The target is a bacterial DUF1330 domain-containing protein: MKKSNDKKGYWVAKANVNSPEKQQNYGKLAEAVLEKFKGKFLIRGGRQVTKEGEEYMRNVVVEFPSYKDAVDAYESKEYQDALKVLDGGAERLYAVVEGY

The starting binder is a nanobody: QVQLQESGGGLVQAGGSLRLSCAASGHTGPIDAIGWFRQAPGKEREFVGAINLYNGRTSYADSVKDRFTISRDNAKNTVYLEMNNLKPEDTAVYYCAASWYLDEVATEEKLYDYWGQGTQVTVSS

The site has a helical side, carrying the target's Glu21, Gln24, Gly27 and Lys28, and a side of strands and a loop, carrying its Val17, Arg44, Gly45, Gly46 and Arg58. The nanobody's CDR3 spans both, while CDR1 and CDR2 gather around target Arg44 and the glycines. Numbering is sequential along each chain and follows no antibody scheme. None of these binders has been made or assayed, so structures and outcomes alike are computed.

The first trial swaps Tyr101 to Ser and Leu111 to Met in CDR3, and predicted affinity decreases. The tyrosine lies against target Gly27 and Arg44, while the leucine rests on target Glu21 and hydrogen-bonds to Gln24 through its backbone. The variant cannot be placed reliably. Losing the ring is a plausible cause, but either swap could be responsible. The starting sequence remains the working design.

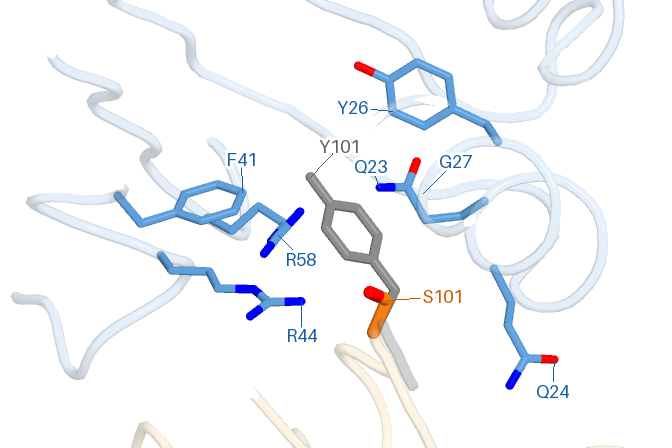
Tyr101 to Ser, laid onto the earlier pose, with the old side chain gray, the new one orange and target residues, including Gly27 and Arg44, blue. Throughout, dashed lines are the polar contacts of just the one model drawn; the description keeps to bonds found in a majority of the models.

Asp103 to Gln, also in CDR3, leaves computed binding about level. Glutamine keeps the packing against target Val17 and Arg58 but gives up the salt bridge to Arg58, suggesting that this charge pair adds little. The swap is not kept.

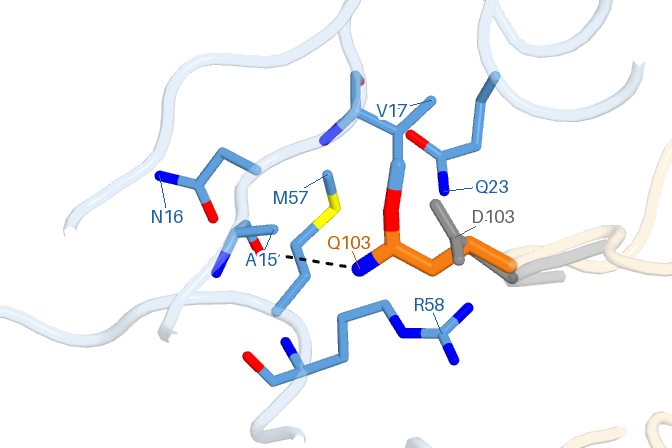
Asp103 to Gln, with target Val17 and Arg58.

In CDR2, Tyr54 to Leu increases predicted affinity greatly. The tyrosine leans on target Arg44, whereas leucine only grazes the stretch from Arg44 to Arg47. Binder Tyr101 also comes off target Arg44, and binder Asp103 off target Val17. Lost contacts hardly explain a gain, though a smaller side chain may let the nanobody seat more comfortably. Leu54 enters the working design.

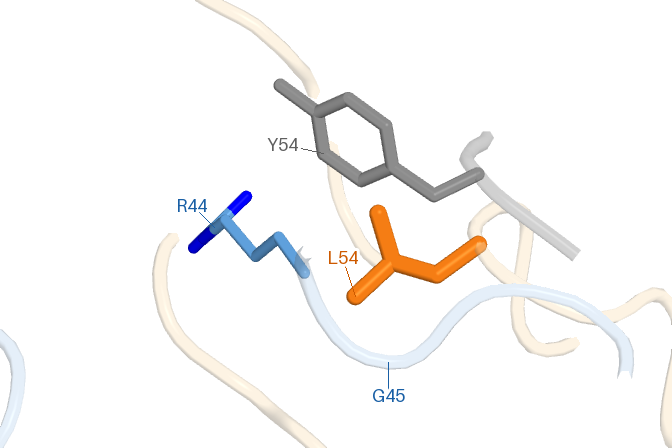
Tyr54 to Leu, with target Arg44 and Gly45.

Glu108 to Leu in CDR3 scores about even with the working design. The glutamate sits near the like charge of target Glu21, and leucine makes no lasting contact. Any repulsion relieved seems minor, and Glu108 stays.

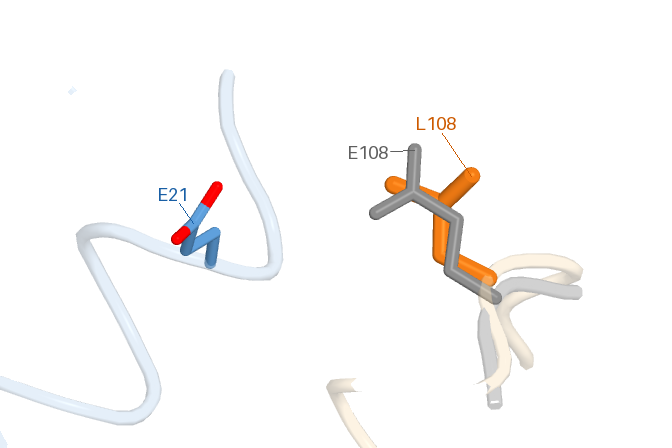
Glu108 to Leu, with target Glu21.

Swapping Tyr101 to Arg is predicted to be severely damaging. In the working design the ring lies along target Gln24, Gly27, Lys28 and Glu31, with a hydrogen bond to Glu31. Arginine might in principle pair with that glutamate, yet no dependable pose emerges. The flat patch of helix at the glycine probably suits a ring better than a flexible cation, especially beside Lys28. The tyrosine is retained.

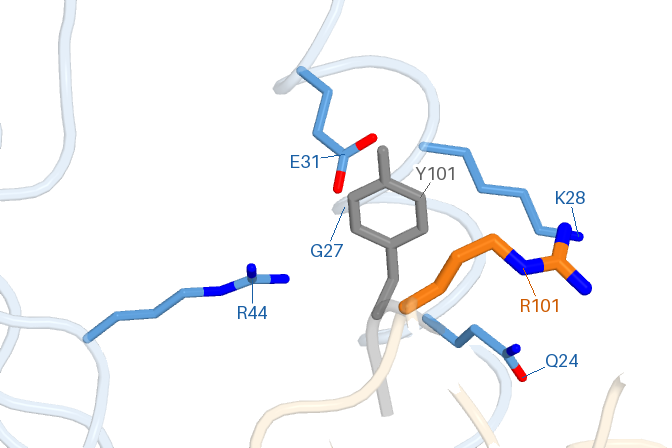
Tyr101 to Arg, with target Gln24, Gly27, Lys28 and Glu31.

The next trial pairs Leu54 to Tyr with Glu104 to Lys in CDR3, and computed binding goes down sharply. Leu54 skims the target's loop and Glu104 touches target Val17 and Pro20, but the variant's position is uncertain. Undoing the earlier gain at 54 could account for the fall, so the lysine cannot be judged separately. Both are dropped.

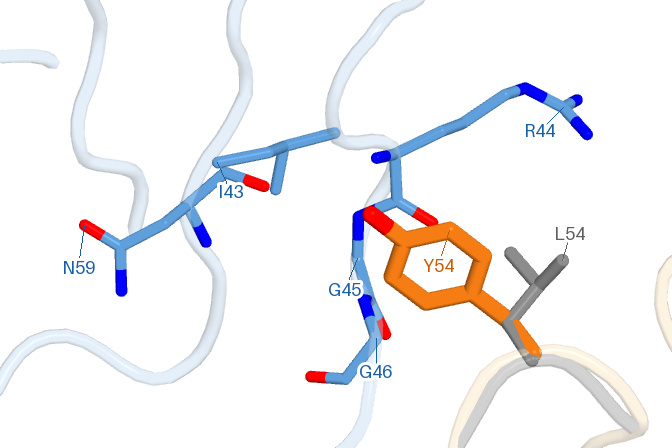
Leu54 to Tyr, laid onto the earlier pose, with target Arg44, Gly45 and Gly46.

Ser99 to Leu together with Trp100 to Arg, in CDR3, is favored by the calculation. Position 99 trades its hydrogen bond to target Gln24 for a faint touch, while the backbone of Arg100 bonds to Gln24, where the tryptophan has no stable contact in the working design. Binder Leu102 gains packing on target Gln23, binder Asp103 gains a salt bridge to target Arg44, and binder Asp113 loses its bridge to target Lys28. This looks like a resettling of the loop, attributable to neither swap alone. Both are carried forward.

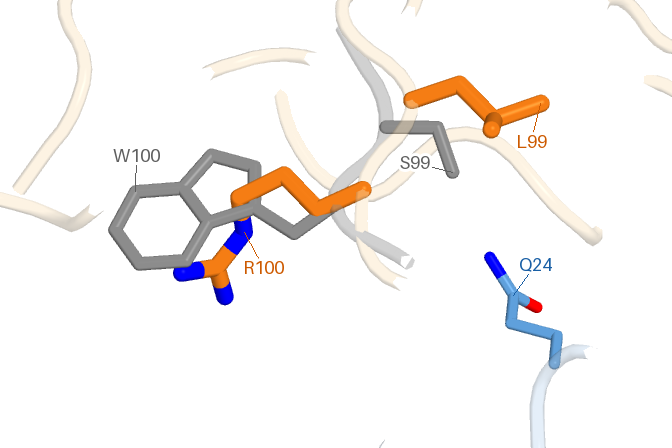
Ser99 to Leu and Trp100 to Arg, with target Gln24.

With Leu102 to Tyr and Leu111 to Val, the variant scores far below the working design. These CDR3 leucines cover the target's helix, Leu102 at Pro20 and Gln23, and Leu111 at Pro20, Glu21 and Gln24. The variant has no trustworthy binding mode. Tyrosine may be too bulky, or valine too short, and both leucines stay.

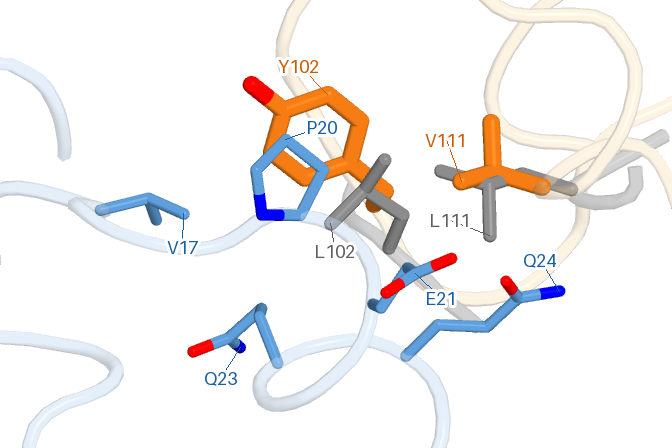
Leu102 to Tyr and Leu111 to Val, with target Pro20, Glu21, Gln23 and Gln24.

Asp103 to Trp is predicted to be tolerated, without real gain. The aspartate's salt bridges to target Arg44 and Arg58 give way to packing against Phe41, Arg44, Arg58 and Val60, plus a backbone hydrogen bond to Arg58. Binder Leu111 meanwhile leaves target Pro20. The added surface seems only to repay what is lost, and Asp103 remains.

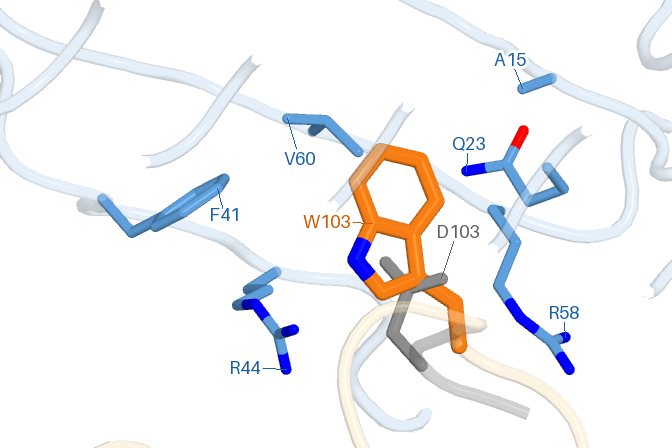
Asp103 to Trp, with target Phe41, Arg44, Arg58 and Val60.

Leu99 to Ile makes little difference to predicted affinity. Either isomer merely brushes target Gln24, which may be why the branching hardly matters. Binder Glu104 loses its packing on target Val17, and binder Leu111 on target Gln24, at no evident cost. The working design is unchanged.

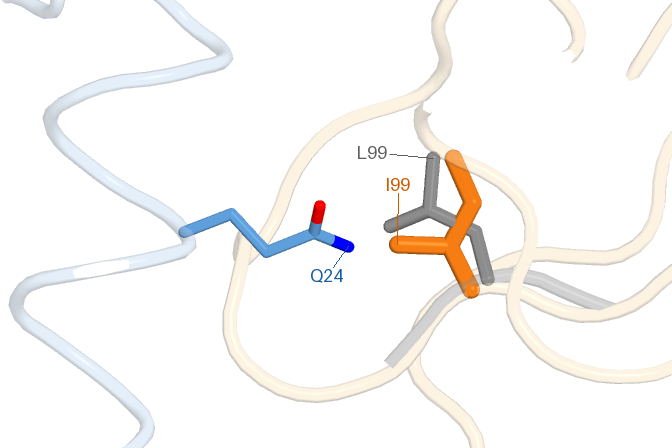
Leu99 to Ile, with target Gln24.

Back in CDR2, Asn52 to Ser sends computed binding up. Neither residue holds a steady contact with the target, but binder Arg57 now hydrogen-bonds to the backbone of target Met57. The effect is presumably indirect, with the smaller serine letting CDR2 adjust. Ser52 joins the working design.

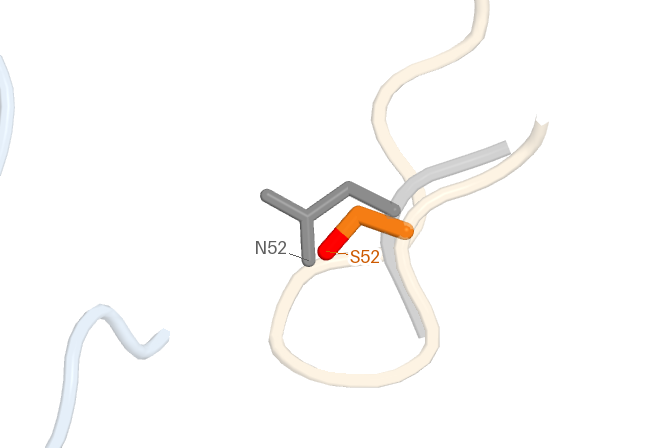
Asn52 to Ser, with no target residue near enough to draw.

Asp32 to Asn in CDR1 is strongly disfavored by the calculation. The aspartate forms a salt bridge with target Arg44, and with the amide the nanobody finds no convincing placement. Since the side chains are nearly the same shape, the charge is very likely what matters. Asp32 stays.

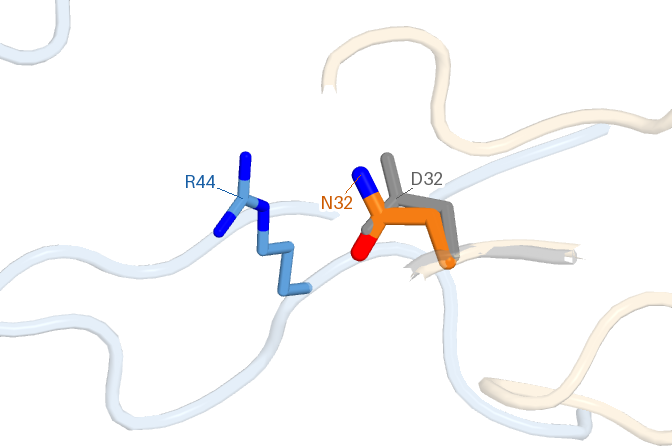
Asp32 to Asn, with target Arg44.

When Asp103 to Tyr is combined with Glu104 to Pro, predicted affinity decreases steeply. Tyrosine loses the salt bridge to target Arg44, lying instead against Met57 and Arg58 and bonding to the Met57 backbone. Proline scarcely reaches target Val17, on which the glutamate rests. Binder Arg100 gains a salt bridge to target Glu31, but binder Asn55 and Arg57 lose their hydrogen bonds to the target's backbone, and Leu111 slips off target Pro20. Either swap might distort CDR3 enough to displace CDR2, and neither is kept.

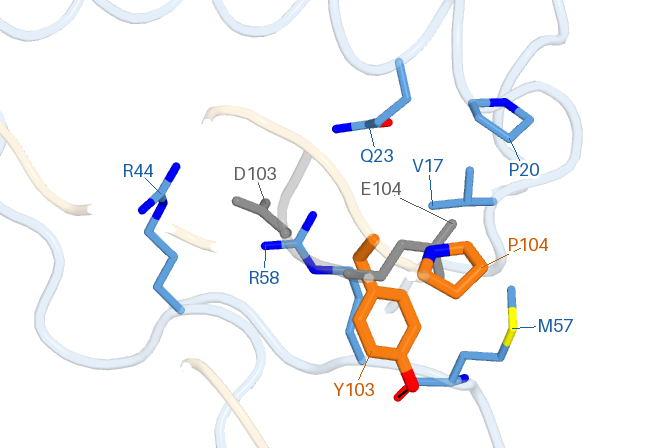
Asp103 to Tyr and Glu104 to Pro, with target Val17, Arg44, Met57 and Arg58.

Arg100 to Lys is neutral in the calculation. The hydrogen bond to target Gln24 survives, as one would expect of a bond made by the binder's main chain. The working design keeps arginine.

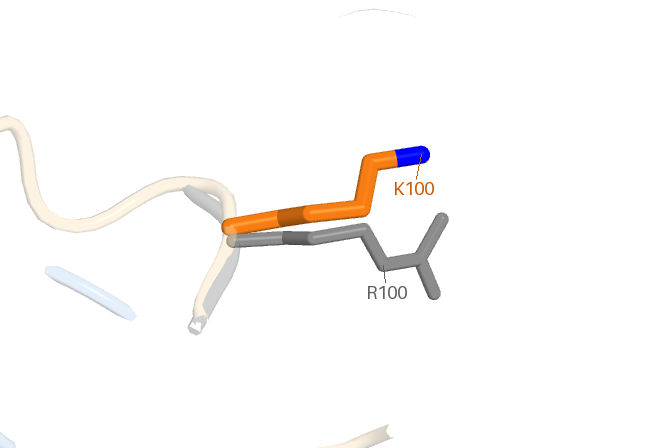
Arg100 to Lys, with no target residue close enough to show.

In CDR2, Arg57 to Glu scores below the working design and is set aside. The hydrogen bond to the backbone of target Met57 disappears, as does the packing of binder Leu111 on target Pro20. Arginine can donate to a backbone carbonyl, which a carboxylate cannot, and that probably contributes.

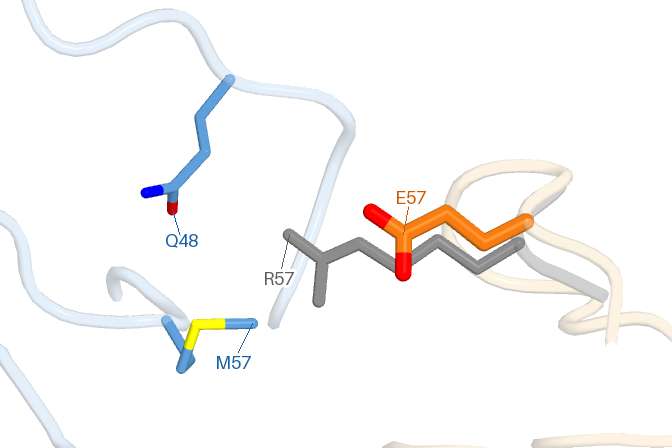
Binder Arg57 to Glu, with target Gln48 and Met57.

With Arg57 to Ile, computed binding also goes down, so arginine stays. Isoleucine makes no persistent contact either. Because it is uncharged, the missing hydrogen bond is a likelier explanation for both results than the glutamate's negative charge.

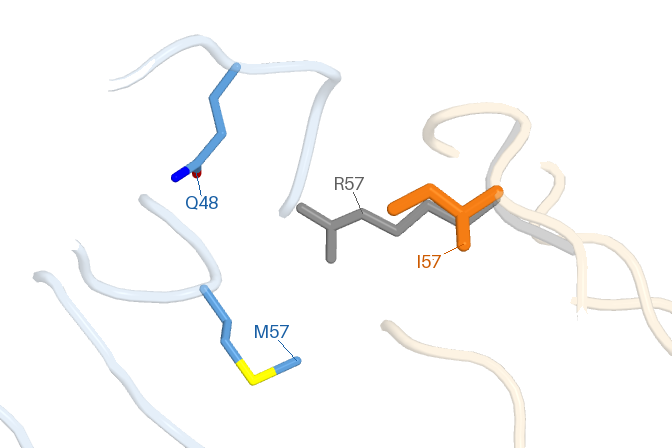
Binder Arg57 to Ile, with target Gln48 and Met57.

The best design carries Asn52 to Ser, Tyr54 to Leu, Ser99 to Leu and Trp100 to Arg. Its predicted binding is far above that of the starting nanobody, although the modelled interface is only moderately confident.

Its sequence is: QVQLQESGGGLVQAGGSLRLSCAASGHTGPIDAIGWFRQAPGKEREFVGAISLLNGRTSYADSVKDRFTISRDNAKNTVYLEMNNLKPEDTAVYYCAALRYLDEVATEEKLYDYWGQGTQVTVSS

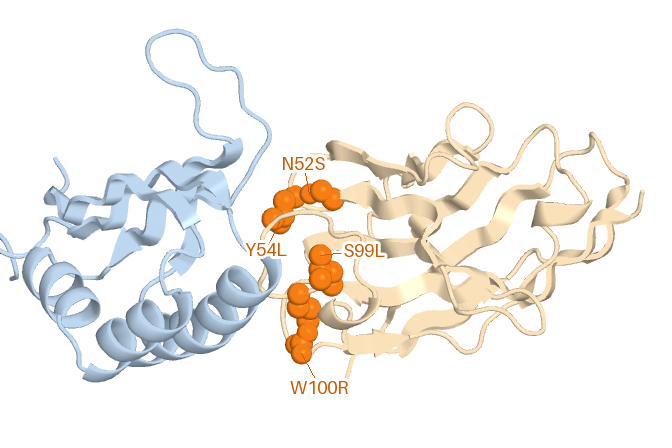
The whole final complex, with the target pale blue, the binder pale orange and the side chains that differ from the start as orange spheres.

On the strand and loop side, the predictions favor a negative charge at binder position 32, facing target Arg44, and a long hydrogen-bond donor at 57, reaching the backbone of target Met57. Binder Asn55 holds the backbone of target Gly45, though it is never varied. Nearby, the calculation prefers leucine to tyrosine at 54 and serine to asparagine at 52, smaller residues that make little or no contact themselves. Position 103 is permissive, accepting aspartate, glutamine or tryptophan.

On the helical side, the predictions favor a binder with an aromatic ring at 101 over target Gly27, leucines at 102 and 111 around target Pro20, and main-chain hydrogen bonds to target Gln24. The evidence for those leucines comes only from paired swaps, as does the advantage of binder Leu99 with Arg100, where isoleucine and lysine respectively serve about as well. The changes to avoid in the binder are neutralizing Asp32, replacing Arg57 with a side chain that cannot donate a hydrogen bond, giving up the ring at 101, restoring tyrosine at 54, and combining tyrosine at 103 with proline at 104.